The target is a YybH family protein from Rhodobacterales.

Target sequence: MKLMTTLATAFLLSPLASFADGHQAELEAELLAFNDRFNAYAEAHDVDGIVSLYGEESLWIAPKTPPAPAPVLARQTFSFLVANEGSISHTVDHLTISDDGTQAVMIGDAIVLVEKAGLDFTGTYLFVLEKEGDTWEIVADMFNQHVEE

Starting nanobody, numbered sequentially along the chain: DVQLVESGGGLVQPGGSLRLSCAASGRLPSKYIMGWFRQAPGKAREFVVAIVNIGGTDDAVSLEGRFTISRDNAKNTVYLQINSLRPEDTAVYYCASGEYDKSGFPFYEGNYDYWGQGTLVTVSS

In silico complex, binder last:
């Protein structure tokens, strides 16, 4: 009787943990692919592509300014990069996914070059993402710029 | 202190051109940014164009080719040339300046310490 209860408890818990780990890995792969699309759009200077990654109500949080509508500011930023032969790319250094798989936080380096403006720096970006149906969208974009020593 | 005074706004027809002036009083730093922003009714203020100097020559940075910026150092004045005017260009246009230390993009308003009062451009529809 004691042996049967112990085996039943251990057996029932193991399959659920394996299923949860597999779902987590699938979501991580989706978010890494999201970053690959961001970088591909940025490299191609595809402003419409970049803006499509942002939710319509998303927030842009730049240094020293109040939050602003991200679709507007993302279009401005990437139109500026196109017009001035600038570039940006993102790494993914940290990725956290909510237990229910509906939200994520993505943090990494933003590598920026705009020679005309004297910009050649690394900064940190933070995306808050939400899953809408089968797709992820940015709901908040916050960033800074690393200072030189 | 730097004071900035815009002029040259007015009523124009679509497809026309307009030249705005911004007279600066006071000394600009050796590394500077001078730019133009605009604010349409009911919208946020937005970047148009700037001149950036990081210790060498003036470089213009813009969002589109209809807007060009130039500087007359002798008169301490910057100009905004707007070509192929459209009704959506109707806005109050602001001149702004600041010291530029390569901290963020030229379109961040935080790069600009001094602002003019604005000049109204109206493009008829």
């Amino acid at each position: 009787m004691k042996l049967m209860t112990t085996l039943a408890t251990a057996f029932l818990l193991s399959p659920l943990a394996s299923f949860a780990d597999g779902h987590q890995a699938e979501l991580e792969a989706e978010l890494l692919a999201f970053n690959d699309r961001f970088n591909a759009y940025a490299e191609a200077h595809d402003v419409d592509g970049i803006v499509s990654l942002y939710g319509e109500e998303s927030l842009w949080i730049a240094p020293k300014t109040p939050p602003a509508p991200a679709p507007v500011l993302a279009r401005q930023t990437f139109s500026f990069l196109v017009a001035n032969e600038g570039s940006i790319s993102h790494t993914v250094d940290h990725l956290t996914i909510s237990d229910d798989g509906t939200q994520a936080v993505m943090i990494g380096d933003a590598i920026v070059l705009v020679e005309k403006a004297g910009l050649d720096f690394t900064g940190t970006y933070l995306f808050v993402l939400e899953k809408e149906g089968d797709t992820w969208e940015i709901v908040a974009d916050m960033f800074n710029q690393h200072v030189e020593e | 202190d730097v004071q900035l005074v815009e002029s040259g706004g007015g009523l124009v027809q679509p497809g026309g051109s307009l030249r705005l002036s911004c007279a600066a009083s006071g000394r600009l730093p050796s590394k500077y940014i001078m730019g133009w922003f605009r604010q349409a009714p009911g919208k946020a203020r937005e970047f148009v164009v700037a001149i950036v100097n990081i210790g060498g020559t003036d470089d213009a940075v813009s969002l589109e080719g209809r807007f060009t910026i130039s500087r007359d150092n002798a008169k301490n004045t910057v100009y905004l040339q707007i070509n192929s005017l459209r009704p959506e260009d109707t806005a109050v246009y602001y001149c702004a300046s600041g010291e530029y230390d390569k901290s963020g993009f030229p379109f961040y308003e935080g790069n600009y310490d001094y602002w003019g009062q604005g000049t109204l451009v109206t493009v008829s529809s």

All structures and binding outcomes described here are computed predictions rather than measurements.

## Variant 1: positions 100 and 107

Tyr100→Val/Phe107→Trp, in the binder's CDR3 loop, probably impairs binding relative to the starting baseline. Tyr100 hydrogen-bonds to the backbone of target Ala117, whereas the short, nonpolar valine makes no lasting contact. Trp107 meets the same target residues as phenylalanine: Gln76, Thr77 and Phe80. Position 100 is the likelier cause, although the pair does not separate the effects.

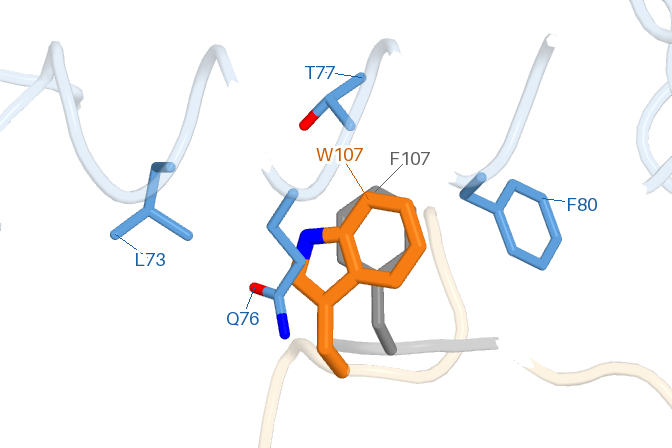
Phe107→Trp, with the old side chain in gray, the new one in orange, and target Leu73, Gln76, Thr77 and Phe80 in blue. These views use one predicted model apiece and draw its polar contacts as dashes; only those that persist from model to model count as bonds in the text.

## Variant 2: positions 103 and 105

Binding after Ser103→Thr/Phe105→Leu is predicted to be weaker. Either residue at CDR3 position 103 only grazes target Gln145. Phe105, however, rests in a largely hydrophobic patch formed by target Thr77, Phe80, Leu81, Val112 and Leu119, while leucine engages only Phe80 and Phe121.

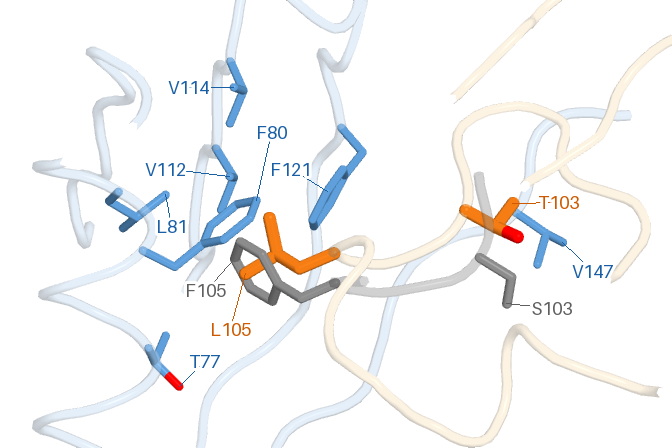
Ser103→Thr/Phe105→Leu, with target residues including Phe80, Leu81, Val112 and Phe121.

## Variant 3: position 105

The sequence containing Phe105→Leu alone is predicted to bind more loosely. Leucine merely brushes target Thr77, Phe80 and Phe121. Hydrophobicity is apparently not enough here, and the patch seems to need the reach and broad face of the aromatic ring.

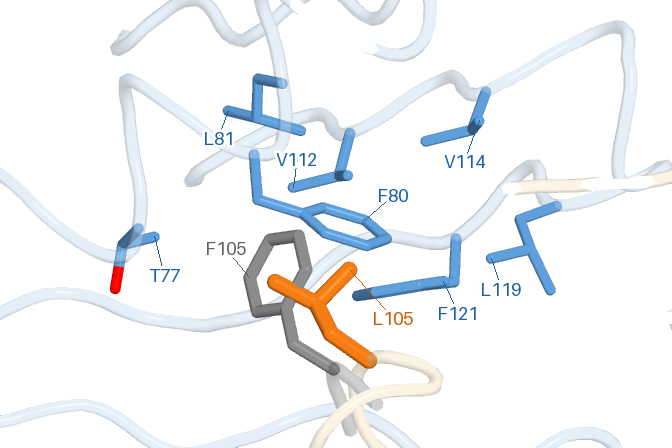
Phe105→Leu, with target residues including Thr77, Phe80, Leu119 and Phe121.

## Variant 4: positions 106 and 108

When Pro106→Gly/Tyr108→Gln is introduced into CDR3, the modelled complex is weaker. Glycine gives up proline's contacts with target Phe80 and Ala117 and may loosen the loop. Glutamine only skims target Ala62 and Phe143, against which tyrosine packs. A new salt bridge between binder Asp101 and target Lys64 evidently does not compensate.

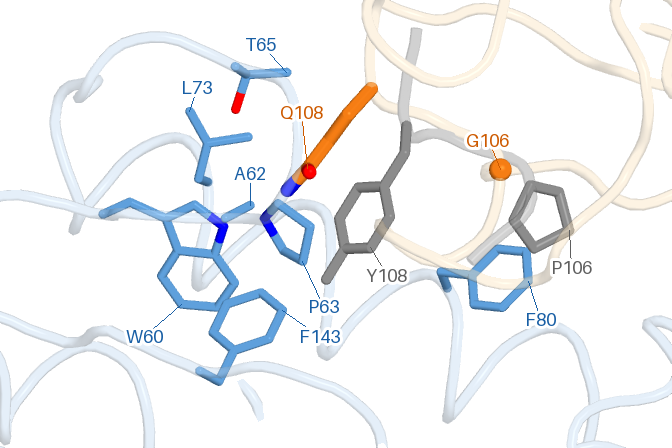
Pro106→Gly/Tyr108→Gln, with target residues including Trp60, Ala62, Phe80 and Phe143.

## Variant 5: position 100

The net result of Tyr100→Asn is poorer predicted binding. Asparagine can donate a hydrogen bond, but it scarcely reaches target Ala117 and does not reproduce tyrosine's bond. Nearby binder Lys102 also loses its hold on target Gly118 and Gln145. Polarity without length seems a poor substitute.

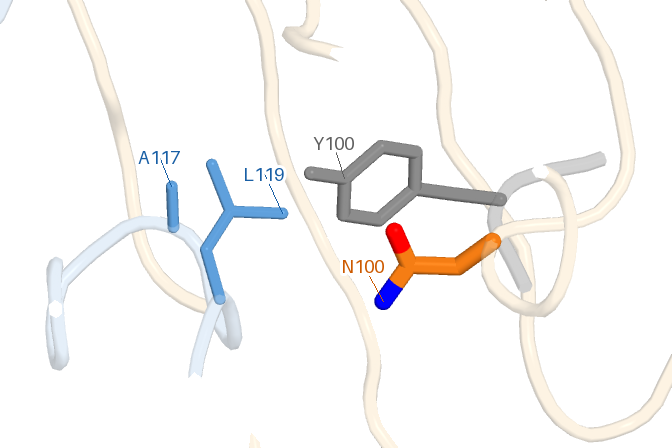
Tyr100→Asn, with target Ala117 and Leu119.

## Variant 6: positions 54 and 100

Ile54→Leu/Tyr100→Asn probably impairs binding. In CDR2, Leu54 settles against target Gly118, which isoleucine only grazes, but Asn100 makes no stable contact. The added packing apparently cannot offset the loss of tyrosine, and the starting design remains the baseline.

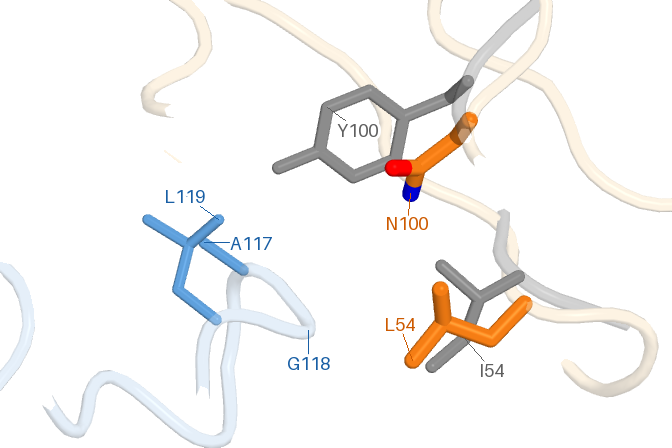
Ile54→Leu/Tyr100→Asn, with target Ala117, Gly118 and Leu119.

## Variant 7: positions 52 and 58

Binding after Val52→Thr/Asp58→Leu, both in CDR2, is predicted to be stronger. Threonine keeps valine's packing against target Ala117 and adds a hydrogen bond to its backbone. Asp58 has no steady partner, whereas leucine lies against target Phe80, Asn84, Val114, Ala117 and Leu119, a mostly nonpolar surface suited to a hydrocarbon side chain.

The nanobody also shifts, bringing its Ile54 against target Ala117 and its Asp59 backbone into a hydrogen bond with target Asn84. Either mutation may contribute, and both enter the baseline.

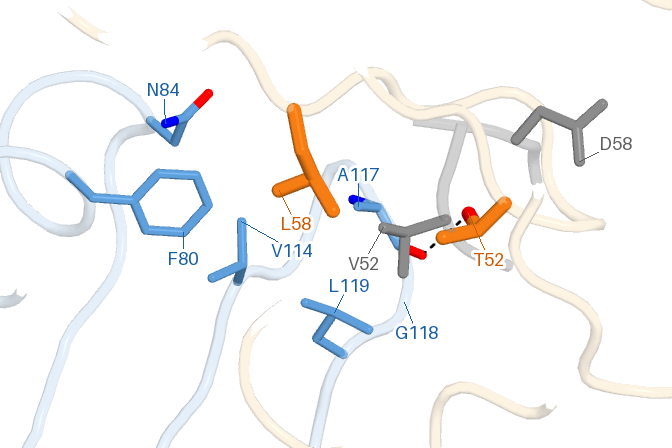
Val52→Thr/Asp58→Leu, with the old binder laid onto the new pose beside target Phe80, Asn84, Val114 and Ala117.

## Variant 8: positions 59 and 110

The sequence containing Asp59→Asn/Gly110→Ser is predicted to bind more tightly. Position 59 loses its charge but retains the backbone hydrogen bond to target Asn84. In CDR3, Ser110 packs against target Lys64, replacing glycine's backbone hydrogen bond to that residue. These contacts do not clearly explain the gain. Both mutations are carried forward.

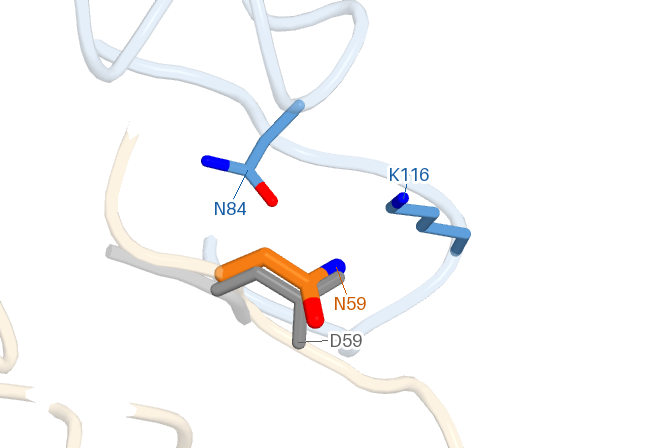
Asp59→Asn, with target Asn84 and Lys116.

## Variant 9: position 100

When Tyr100→Leu is introduced, the modelled complex is tighter. In the current baseline, Tyr100 no longer bonds to target Ala117 and instead rests on Gly118 and Leu119. Leucine preserves this packing, which needs no hydroxyl. Elsewhere, binder Tyr108 gains contact with target Phe143 and binder Asn111 bonds to target Gln145, although binder Leu58 and Phe105 lose some packing.

Valine and asparagine were tried in the earlier pose, so the contrast may reflect the changed surroundings as well as leucine's shape. Leu100 joins the baseline.

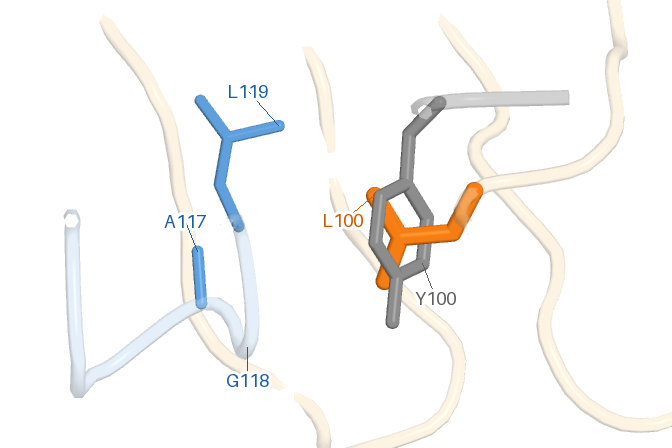
Tyr100→Leu, with target Ala117, Gly118 and Leu119.

## Variant 10: position 58

The net result of Leu58→Asp is poorer predicted binding. Aspartate still touches target Phe80 and hydrogen-bonds to Gln76, but abandons Asn84, Val114 and Ala117. Binder Asn59 also loses its bond to target Asn84. This reversion isolates position 58 and supports the inference that the surface prefers a nonpolar side chain to a charge. Leu58 stays.

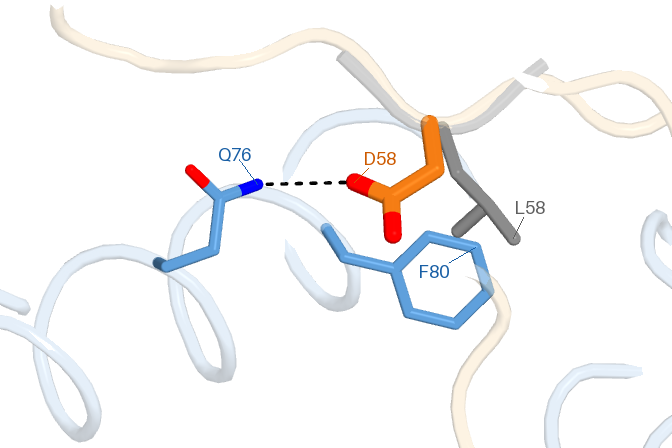
Leu58→Asp, with the old binder laid onto the new pose beside target Gln76 and Phe80.

## Variant 11: positions 108 and 110

Tyr108→His/Ser110→Thr probably impairs binding. Tyr108 hydrogen-bonds to target Trp60 and lies against Ala62 and Phe143, and the shorter histidine sustains none of this. Thr110 meets target Lys64 as serine does, so the loss more plausibly arises at position 108.

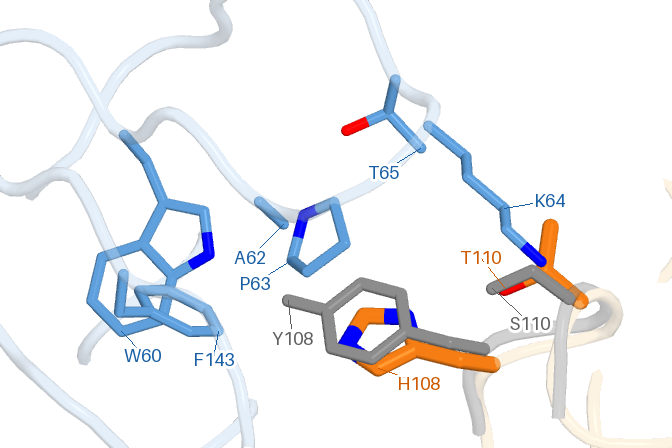
Tyr108→His/Ser110→Thr, with target residues including Trp60, Ala62, Lys64 and Phe143.

## Variant 12: positions 59 and 111

Binding after Asn59→Asp/Asn111→Lys is expected to be weaker. The backbone bond from position 59 to target Asn84 survives. Lys111, however, loses asparagine's hydrogen bond to target Gln145 and only brushes Leu119, while binder Ser110 parts from target Lys64. Either these losses or the restored charge at position 59 could be responsible.

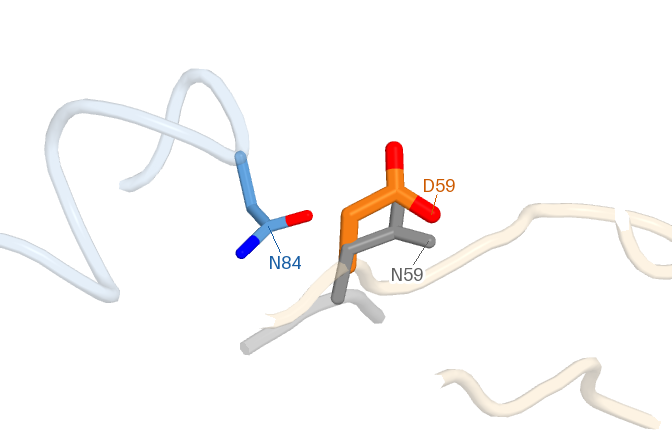
Asn59→Asp, with target Asn84.

## Variant 13: position 107

The sequence containing Phe107→Asn is predicted to bind about as tightly as the baseline. Asparagine keeps the contact with target Phe80 but not Thr77. New interactions may compensate, including a hydrogen bond from binder Tyr108 to target Thr77. The ring seems dispensable, but without a gain the baseline retains Phe107.

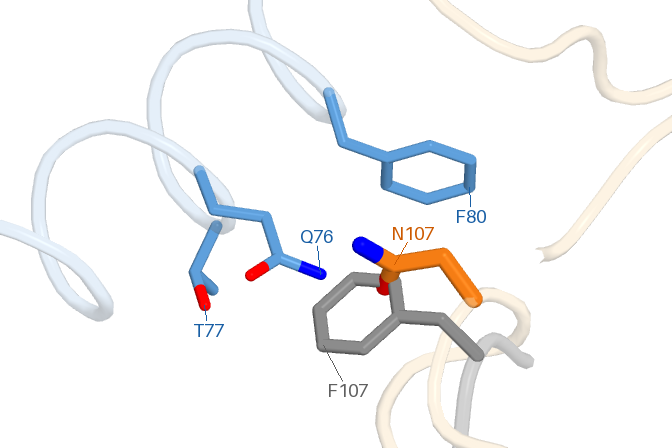
Phe107→Asn, with target Gln76, Thr77 and Phe80.

## Variant 14: position 106

When Pro106→Thr is introduced, the modelled complex is weaker. Proline sits against target Phe80, which threonine hardly touches, and the bond between binder Asn111 and target Gln145 disappears. Proline may supply both packing and a constrained loop shape, consistent with the earlier glycine-containing variant.

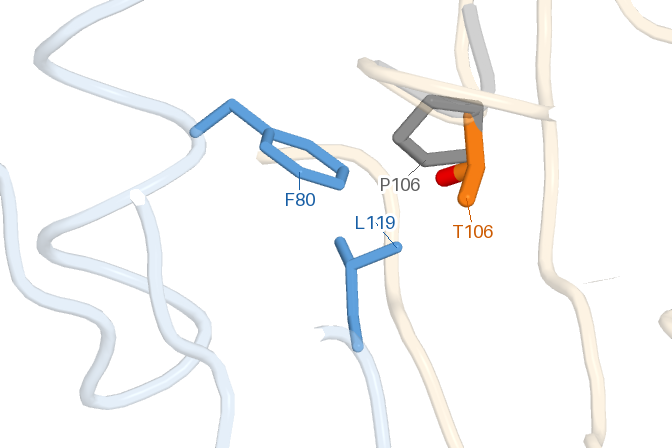
Pro106→Thr, with target Phe80 and Leu119.

## Variant 15: positions 56 and 104

The net result of Gly56→Phe/Gly104→His is far poorer predicted binding. In CDR2, Phe56 packs against target Lys116 and Ala117, but binder Thr52 and Ile54 lose their contacts with Ala117, including the hydrogen bond. In CDR3, His104 only skims target Leu119, Phe121 and Gln145, as glycine does. Added bulk or lost backbone freedom may distort the loops, although neither mutation is tested alone.

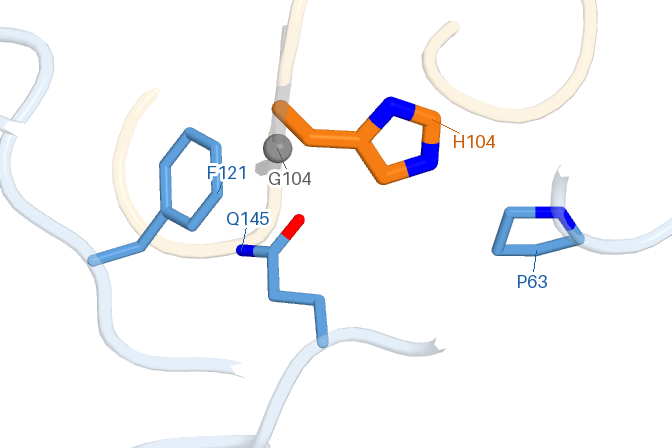
Gly104→His, with target Pro63, Phe121 and Gln145.

## What the target favors

The best design is variant 9, which carries Val52→Thr/Asp58→Leu/Asp59→Asn/Tyr100→Leu/Gly110→Ser. It is predicted to bind far better than the starting nanobody, and its interface is modelled with confidence.

Final sequence: DVQLVESGGGLVQPGGSLRLSCAASGRLPSKYIMGWFRQAPGKAREFVVAITNIGGTLNAVSLEGRFTISRDNAKNTVYLQINSLRPEDTAVYYCASGELDKSGFPFYESNYDYWGQGTLVTVSS

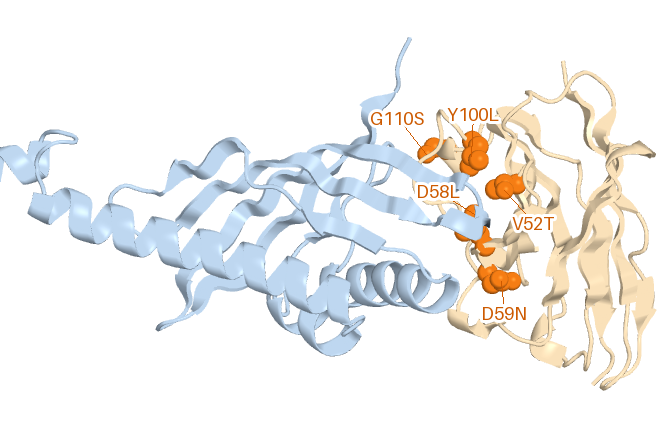
The final complex, with the target in pale blue, the binder in pale orange and the side chains that differ from the start as orange spheres.

The predictions favor nonpolar packing supported by well-placed hydrogen bonds. In CDR2, this means leucine at 58 against target Phe80 and Val114, a small hydroxyl-bearing residue at 52 bonding to target Ala117, and the Asn59 backbone bonding to target Asn84.

In CDR3, they favor leucine at 100 beside target Leu119, an aromatic ring at 105 against target Leu81, Val112 and Phe121, and proline at 106 on target Phe80. Paired mutations give less direct support for Tyr108, Ser110 and Asn111, which meet target Trp60, Lys64 and Gln145, respectively. Position 107 accepts phenylalanine or asparagine.

The models argue against aspartate at 58, leucine at 105, shorter polar residues at 108, replacement of Pro106, and bulky residues at 56 and 104 together. Valine and asparagine at 100 also appear unfavorable, at least in the starting pose.